# A nanobody at the surface of a DUF1398 protein

The target is a DUF1398 family protein from Parvibaculum sp.

Target sequence: MDERLVKSAHGMTFPDAVVRLAEAGVTRYTVDLIRFERTLYGSDDETLQDDVAINSMLEVAPRFSEAGVKAALAAVQAGKIDYAEFLRQIMAAGVASYAVFIKGRKIVYTGRDGDALAEPFPGGK

Starting nanobody: EVQLVESGGGLVQAGGSLRLSCVASGIDFSDTLMAWYRQPPGNERDWVATIARFETEYADSVKGRFTVSRDNAKNTLYLQMNSLEPEDTATYYCWDKRRRIWGQGTLVTVSS

Computed backbone of the complex, before any changes:
Amino acid sequence: MDERLVKSAHGMTFPDAVVRLAEAGVTRYTVDLIRFERTLYGSDDETLQDDVAINSMLEVAPRFSEAGVKAALAAVQAGKIDYAEFLRQIMAAGVASYAVFIKGRKIVYTGRDGDALAEPFPGGK
Amino acid sequence: EVQLVESGGGLVQAGGSLRLSCVASGIDFSDTLMAWYRQPPGNERDWVATIARFETEYADSVKGRFTVSRDNAKNTLYLQMNSLEPEDTATYYCWDKRRRIWGQGTLVTVSS
Repeated sequence: MDERLVKSAHGMTFPDAVVRLAEAGVTRYTVDLIRFERTLYGSDDETLQDDVAINSMLEVAPRFSEAGVKAALAAVQAGKIDYAEFLRQIMAAGVASYAVFIKGRKIVYTGRDGDALAEPFPGGK
Repeated sequence: EVQLVESGGGLVQAGGSLRLSCVASGIDFSDTLMAWYRQPPGNERDWVATIARFETEYADSVKGRFTVSRDNAKNTLYLQMNSLEPEDTATYYCWDKRRRIWGQGTLVTVSS
């Protein structure tokens, strides 16, 4: 896993960041919104950790709202909100963690009690 | 026992500089997500800066004047404050976002 390339994905839009992370050798990653930490995995289960630097005292809401997650997704995909606001909105919708499967082309959002929403990558790709 | 202790505050004239320190004890400092906040007199705490493994971010009001840094070997977070203005007067707090722990604060007073 090329750590320099992983660092270079910071600030990119989701589609661009996924391409850059794939170039770095990342096959999947998980984001923990309780610890504000991301774990990235390579093809040989090598790992790298970095941080989710959200500049707010916001906490994950107690209840999972599938509708809230879908609304935040629609807004970020339409370019109406940036990534930081997307994170705030999915936390408000009760998302405690999510997993991005670059090879599987899907994202799974999970609440504290195991409620989950699986979504394909934007644009079906 | 996890503790965060700020120091380095004081009285400084406008245009001056200060360096604040935040020493952590009782934790693995490399496993922290640290930030600086400040509370002006009679106001709410405002975010100042965040330092993560691969990035730093600053509030617009301090960008270009303040620099956050850390020394993991010393378990210490720093805030270098340059070109200070009276509006920077506040109690400054360090914060570990991951453990949700605040320091006690250090007062910075900027006189005109």

Residues are numbered sequentially along each chain, not by an antibody scheme. All structures and effects on binding come from computation, not experiment.

The nanobody's CDR2 loop lies along the target strand containing Asp50 and Asp51, with binder Phe54 reaching a helix at Lys7. CDR1 and CDR3 approach target Arg35. The target loop from Ala53 to Glu59 meets CDR2, CDR3 and the framework residues Tyr37, Trp47 and Trp102. Each variant is made from, and compared with, the baseline, meaning the best design so far.

## CDR2 and CDR3 along the target's strands

Should mutating CDR2 arginine 53 to lysine be a priority when choosing binders to make?

No, predicted binding falls. Arg53 forms salt bridges with target Glu37 and Asp51 and packs along Gln49 to Asp51. Lysine keeps the charge but makes only hydrogen bonds to the target backbone. In this setting, arginine's broader, longer-reaching tip seems better able to span the two acids.

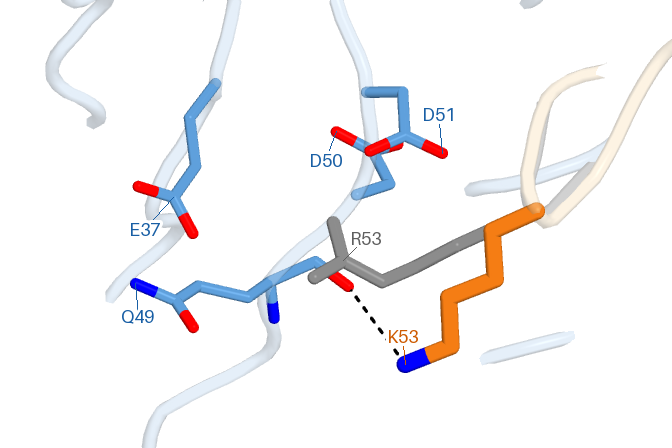
Arginine 53 to lysine near target Glu37, Gln49, Asp50 and Asp51, with the old side chain gray, the new one orange and target residues blue. The close-ups each come from a single predicted structure, whose polar contacts are dashed; the text counts only contacts that most of the models share.

Does mutating CDR3 lysine 97 to glutamine weaken binding?

No, it is predicted to strengthen it, and this variant becomes the baseline. Gln97 still rests on target Phe36, though it loses lysine's contacts with Ile54 and Ser56. Binder Tyr37 and Arg100 gain hydrogen bonds to the backbone of target Ser56 and Met57, respectively, and binder Arg98 gains a salt bridge with target Glu37. A neutral residue may let this strongly positive loop settle better.

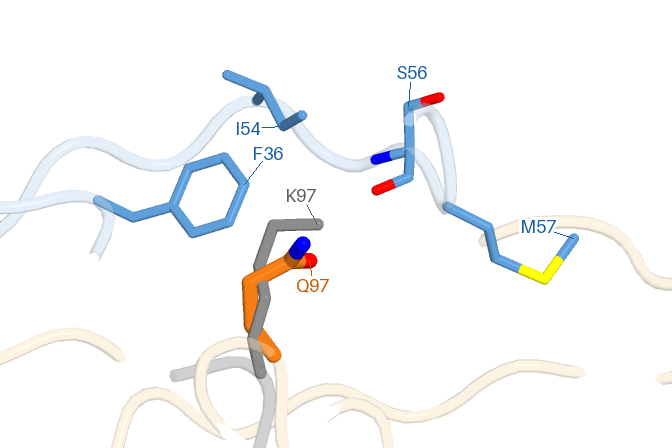
Lysine 97 to glutamine, with target Phe36, Ile54, Ser56 and Met57.

Would we improve on the baseline by mutating leucine 33 to valine, threonine 50 to histidine, glutamate 55 to asparagine and glutamate 57 to histidine?

No, the prediction is a large setback, with no reliable placement on the target. In the baseline, CDR1 Leu33 packs against target Asp51, CDR2 Thr50 and Glu57 hydrogen-bond to target Asn55, and binder Glu55 only grazes the surface. Replacing both partners of Asn55 could be costly, but no mutation can be singled out.

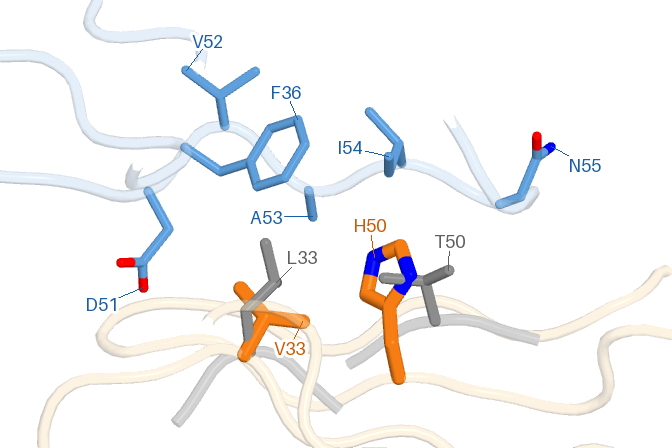
Leucine 33 to valine and threonine 50 to histidine, with target Phe36 and Asp51 through Asn55.

Is a variant with arginine 53 to threonine, phenylalanine 54 to histidine, glutamate 55 to tyrosine and glutamine 97 to glutamate a stronger binder than the baseline, or a weaker one?

A much weaker one, as modelled, and its position is uncertain. The mutations remove the salt bridge from binder Arg53 to target Asp51 and replace the ring lying on target Lys7 and Asp50. They also make the binder more negative near an acidic strand, a plausible shared cause.

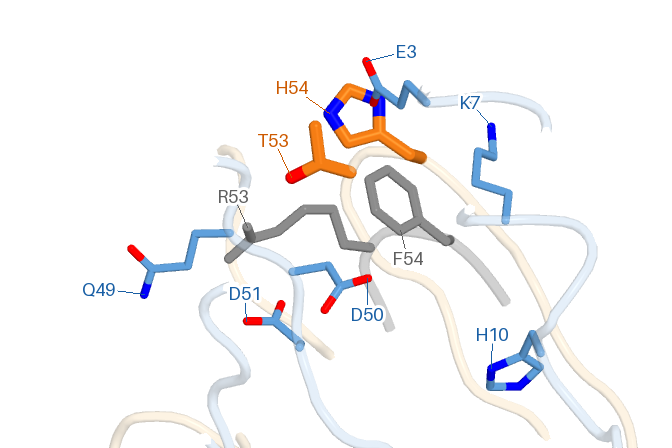
Phenylalanine 54 to histidine and arginine 53 to threonine, with target Lys7, His10, Gln49, Asp50 and Asp51.

With CDR3 arginine 100 mutated to tyrosine, is binding tightened or loosened?

Greatly loosened, by the look of the prediction, which finds no convincing complex. Arg100 forms a salt bridge with target Glu59 and a hydrogen bond to the backbone of target Met57. An uncharged ring cannot replace that ion pair, which probably anchors this edge of the interface.

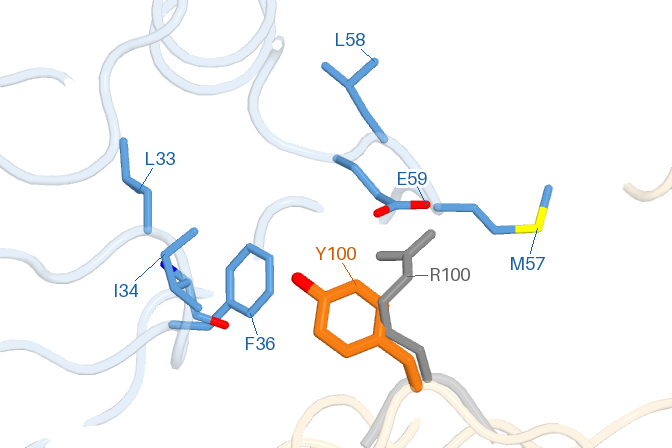
Arginine 100 to tyrosine, laid onto the baseline's pose near target Phe36, Met57, Leu58 and Glu59.

## CDR2 between the helix and the Asn55 loop

Should we prioritize a variant with alanine 52 to serine, phenylalanine 54 to tyrosine, glutamate 57 to lysine and glutamine 97 to leucine?

No, expected binding falls sharply. Binder Ser52, Tyr54 and Leu97 keep their predecessors' packing, and Tyr54 adds target His10. However, binder Lys57 and Thr50 now bond to the target backbone at Ala53 and Ile54, both leaving Asn55. Binder Arg98 also loses target Glu37. This rearrangement may explain the drop, though the mutation responsible is unknown.

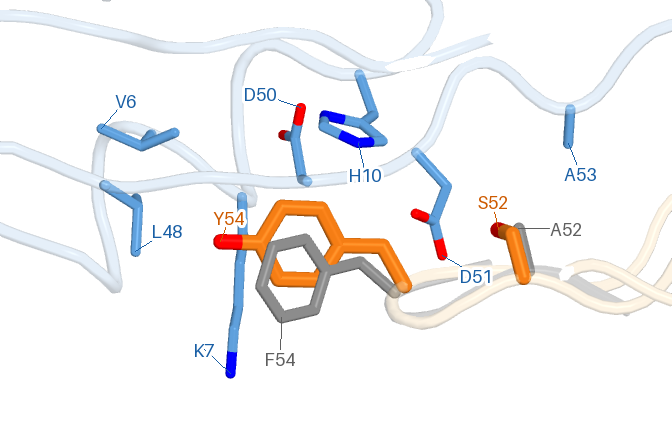
Phenylalanine 54 to tyrosine and alanine 52 to serine, with target Lys7, His10, Asp50, Asp51 and Ala53.

Is binding weakened by combining threonine 32 to phenylalanine, phenylalanine 54 to tyrosine, glutamate 55 to leucine and glutamate 57 to phenylalanine?

Yes, severely in the prediction, and no dependable binding position emerges. CDR1 Thr32 has no lasting target contact to lose, whereas phenylalanine at binder position 57 cannot keep the hydrogen bond to target Asn55. Tyr54 has now appeared in two poor variants, but never alone, so its own effect remains open.

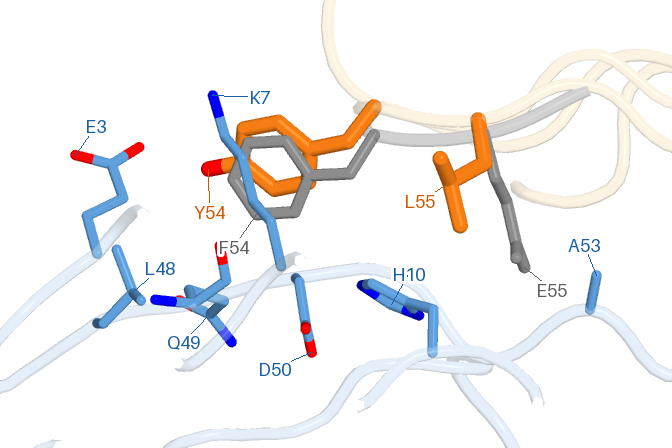
Phenylalanine 54 to tyrosine and glutamate 55 to leucine, laid onto the baseline's pose near target Lys7, His10, Asp50 and Ala53.

Would swapping the baseline for the threonine 50 to serine variant improve our candidate?

No, it is a major computed setback. This CDR2 serine keeps the hydrogen bond to target Asn55, and a few contacts appear elsewhere, but binder Arg98 loses its bonds to the backbone of target Arg35 and Phe36. Serine lacks only a methyl group, so threonine's branched shape may help hold the two proteins in register.

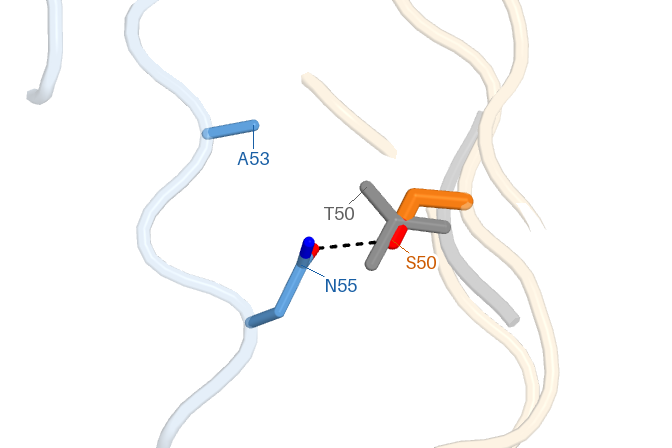
Threonine 50 to serine, with target Ala53 and Asn55.

Which better describes the alanine 52 to aspartate variant, a stronger binder or a weaker one?

A far weaker one, according to the model. CDR2 Ala52 packs against target Asp51, whereas aspartate makes no stable contact. The nanobody shifts, and its Arg53 loses hydrogen bonds to target Gln49 and Asp51. A larger, negative side chain probably cannot sit so close to another acid.

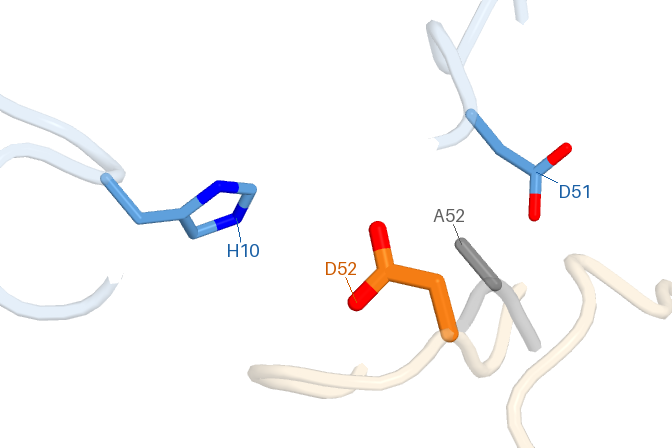
Alanine 52 to aspartate, with target His10 and Asp51.

Does mutating CDR2 phenylalanine 54 to leucine tighten or loosen binding?

It is predicted to loosen it. Leu54 still touches target Asp50, but a backbone hydrogen bond replaces the packing on target Lys7. Binder Arg98 also loses its bond to the backbone of target Phe36. A flat ring likely covers the hydrocarbon stem of Lys7 better than leucine can.

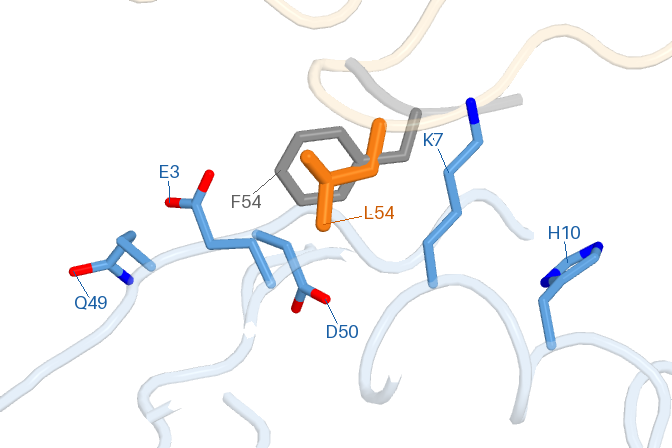
Phenylalanine 54 to leucine, with target Glu3, Lys7, His10, Gln49 and Asp50.

With Gln97 in the binder, does arginine 53 to lysine deserve priority?

Yes, predicted binding rises, and this becomes the baseline. Lys53 keeps the hydrogen bonds to the backbone of target Gln49 and Asp51 while giving up packing and the Asp51 salt bridge. Binder Phe54 gains target Glu3, and binder Gln97 bonds to the backbone of target Ser56.

The same mutation scored worse alongside Lys97. Since then, binder Arg98 has taken over target Glu37 from Arg53, so lysine may have less to lose. A mutation's effect can depend on the rest of the binder.

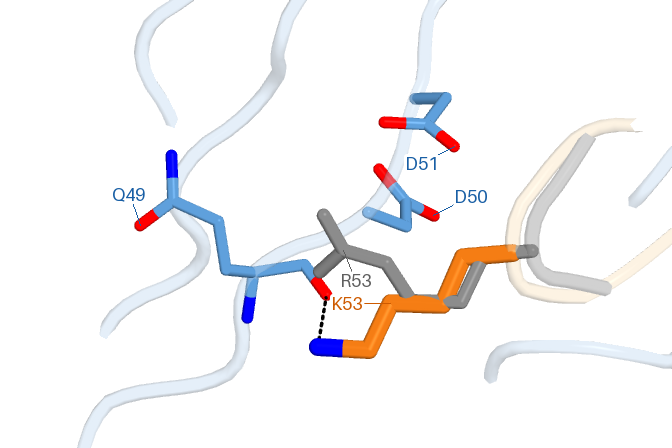
Arginine 53 to lysine, with target Gln49, Asp50 and Asp51.

## Around target Arg35

Do aspartate 31 to threonine, threonine 50 to methionine, phenylalanine 54 to leucine and tryptophan 95 to glutamate together weaken binding?

Yes, heavily by prediction, leaving no trustworthy placement. Binder Asp31 can no longer pair with target Arg35, nor position 50 offer a hydroxyl to target Asn55. CDR3 Trp95, which brushes target Met57, becomes an acid. Leu54 was unfavorable alone on an earlier baseline, but the blame here cannot be divided.

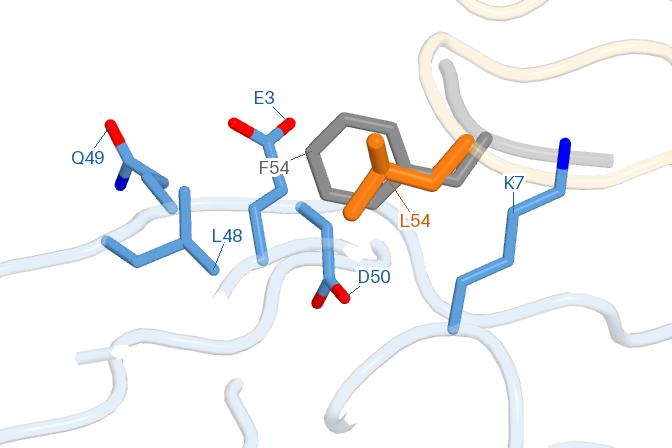
Phenylalanine 54 to leucine, with target Glu3, Lys7, Leu48, Gln49 and Asp50.

Would mutating CDR1 aspartate 31 to lysine improve on the baseline?

No, it is computed to be a lateral change, and the baseline stays. The salt bridge to target Arg35 disappears, and Lys31 finds no regular partner. Binder Arg98 also stops sitting close to the like charge of Arg35, so lost attraction and relieved repulsion may roughly cancel.

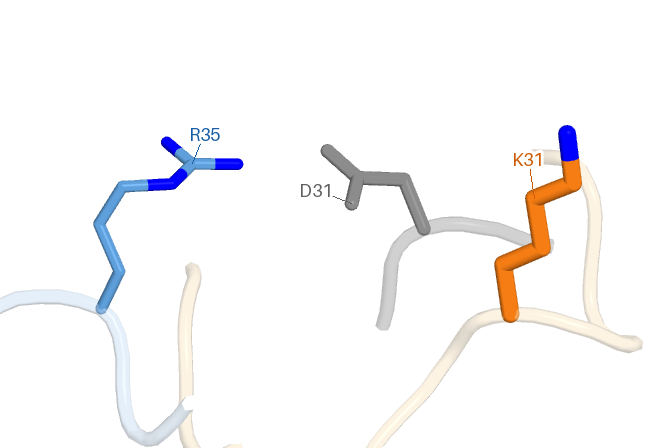
Aspartate 31 to lysine, with target Arg35.

Does CDR3 arginine 98 to isoleucine give a stronger binder or a weaker one?

A much weaker one in the prediction. Arg98 bonds to the backbone of target Arg35 and Phe36 and forms salt bridges with target Glu37 and Asp51. Isoleucine, short and nonpolar, merely skims target Ile34 and Arg35. Binder Asp31, Thr50 and Lys53 lose polar contacts too, suggesting that Arg98 steadies much of the interface.

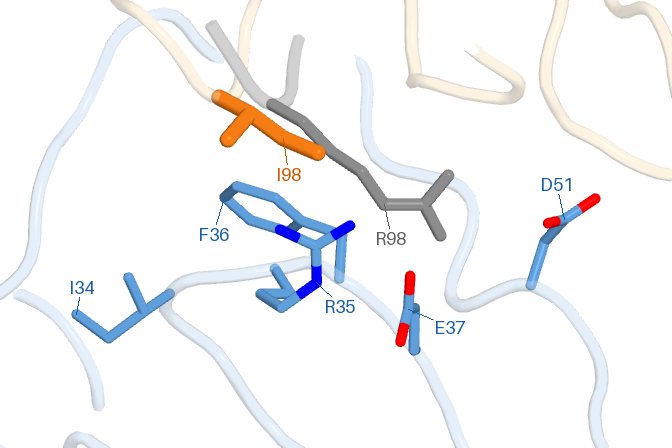
Arginine 98 to isoleucine, with target Ile34, Arg35, Phe36, Glu37 and Asp51.

## The target loop from Ala53 to Glu59

With CDR2 threonine 50 mutated to leucine, is binding tightened or loosened?

Sharply loosened, as modelled. Leucine packs on target Ala53 and Ile54 but cannot hydrogen-bond to Asn55, and binder Tyr37 loses its bond to target Ser56. Since serine keeps the hydroxyl and also fares badly, this site appears to need threonine's shape, probably along with its polarity.

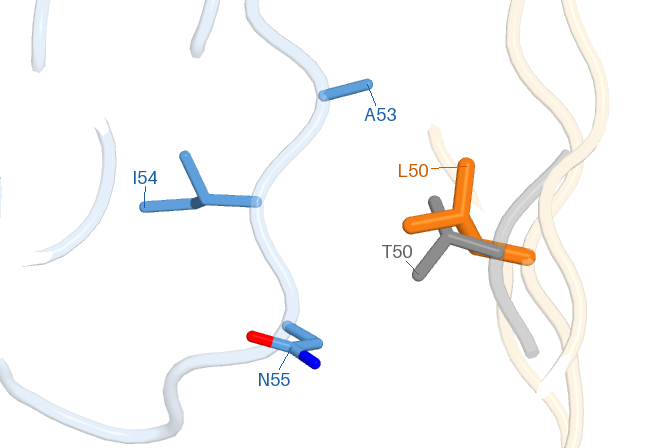
Threonine 50 to leucine, with target Ala53, Ile54 and Asn55.

Should we prioritize combining aspartate 28 to isoleucine, aspartate 31 to lysine, threonine 32 to alanine and glutamate 57 to glutamine?

Yes, expected binding rises, and all four mutations enter the baseline. None of the three new CDR1 residues holds a target contact, while binder Gln57 preserves the hydrogen bond to target Asn55. Binder Phe54 trades target Glu3 for Val6 and His10, and binder Arg98 adds packing on target Phe36. Removing three acids may suit this acidic surface. Lys31 alone made little difference, however, and the other mutations are not isolated.

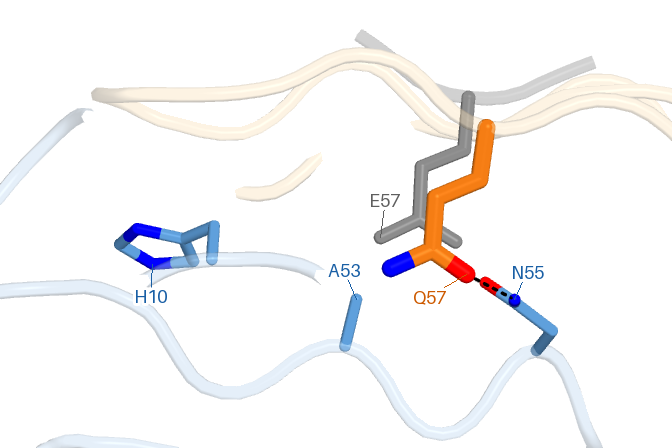
Glutamate 57 to glutamine, with target His10, Ala53 and Asn55.

Does a variant with leucine 33 to glutamate, threonine 50 to glutamate, glutamine 57 to isoleucine and arginine 100 to tryptophan weaken binding?

Yes, the predicted loss is large, and the complex cannot be placed with confidence. An acid replaces the leucine that packs on target Asp51, both hydrogen-bonding partners of target Asn55 change, and the arginine paired with target Glu59 is gone. Any of these could contribute.

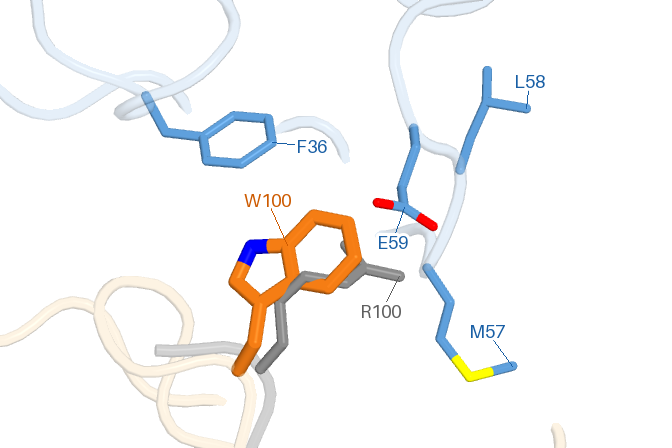
Arginine 100 to tryptophan, laid onto the baseline's pose near target Phe36, Met57, Leu58 and Glu59.

## What the target wants from a binder

The best design carries Ile28, Lys31, Ala32, Lys53, Gln57 and Gln97. Its interface is confidently modelled, and its predicted binding is far better than the starting design's.

Final nanobody: EVQLVESGGGLVQAGGSLRLSCVASGIIFSKALMAWYRQPPGNERDWVATIAKFETQYADSVKGRFTVSRDNAKNTLYLQMNSLEPEDTATYYCWDQRRRIWGQGTLVTVSS

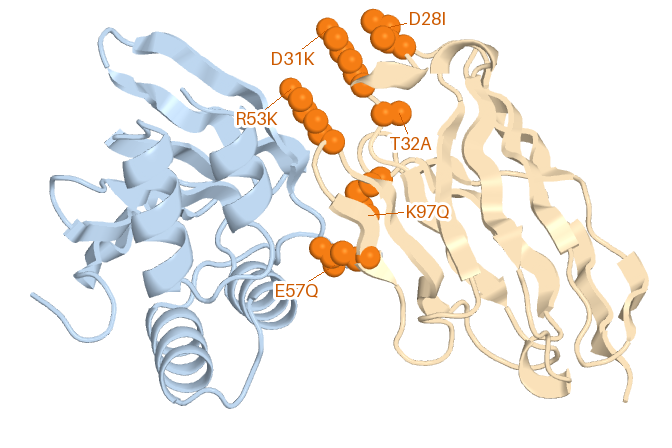
The final complex, with the target pale blue, the binder pale orange and side chains that differ from the start as orange spheres.

The predictions favor two CDR3 arginines: Arg98 to reach target Asp51 and the backbone of Arg35 and Phe36, and Arg100 to pair with target Glu59. Nearby, they prefer neutral glutamine to lysine at binder position 97.

In CDR2, they favor threonine at 50 facing target Asn55, a small alanine at 52 against target Asp51, and phenylalanine at 54 against the helix. Position 53 suits a positive side chain, with lysine preferred only once Gln97 is present. Both improved and starting designs keep a hydrogen bond from position 57 to target Asn55, and framework aromatics against target Asn55 and Met57. The salt bridge from binder position 31 appears dispensable.

The predictions argue against placing an acid beside target Asp51, giving either anchoring arginine an uncharged hydrophobic replacement, or resizing binder Thr50, even by one methyl group.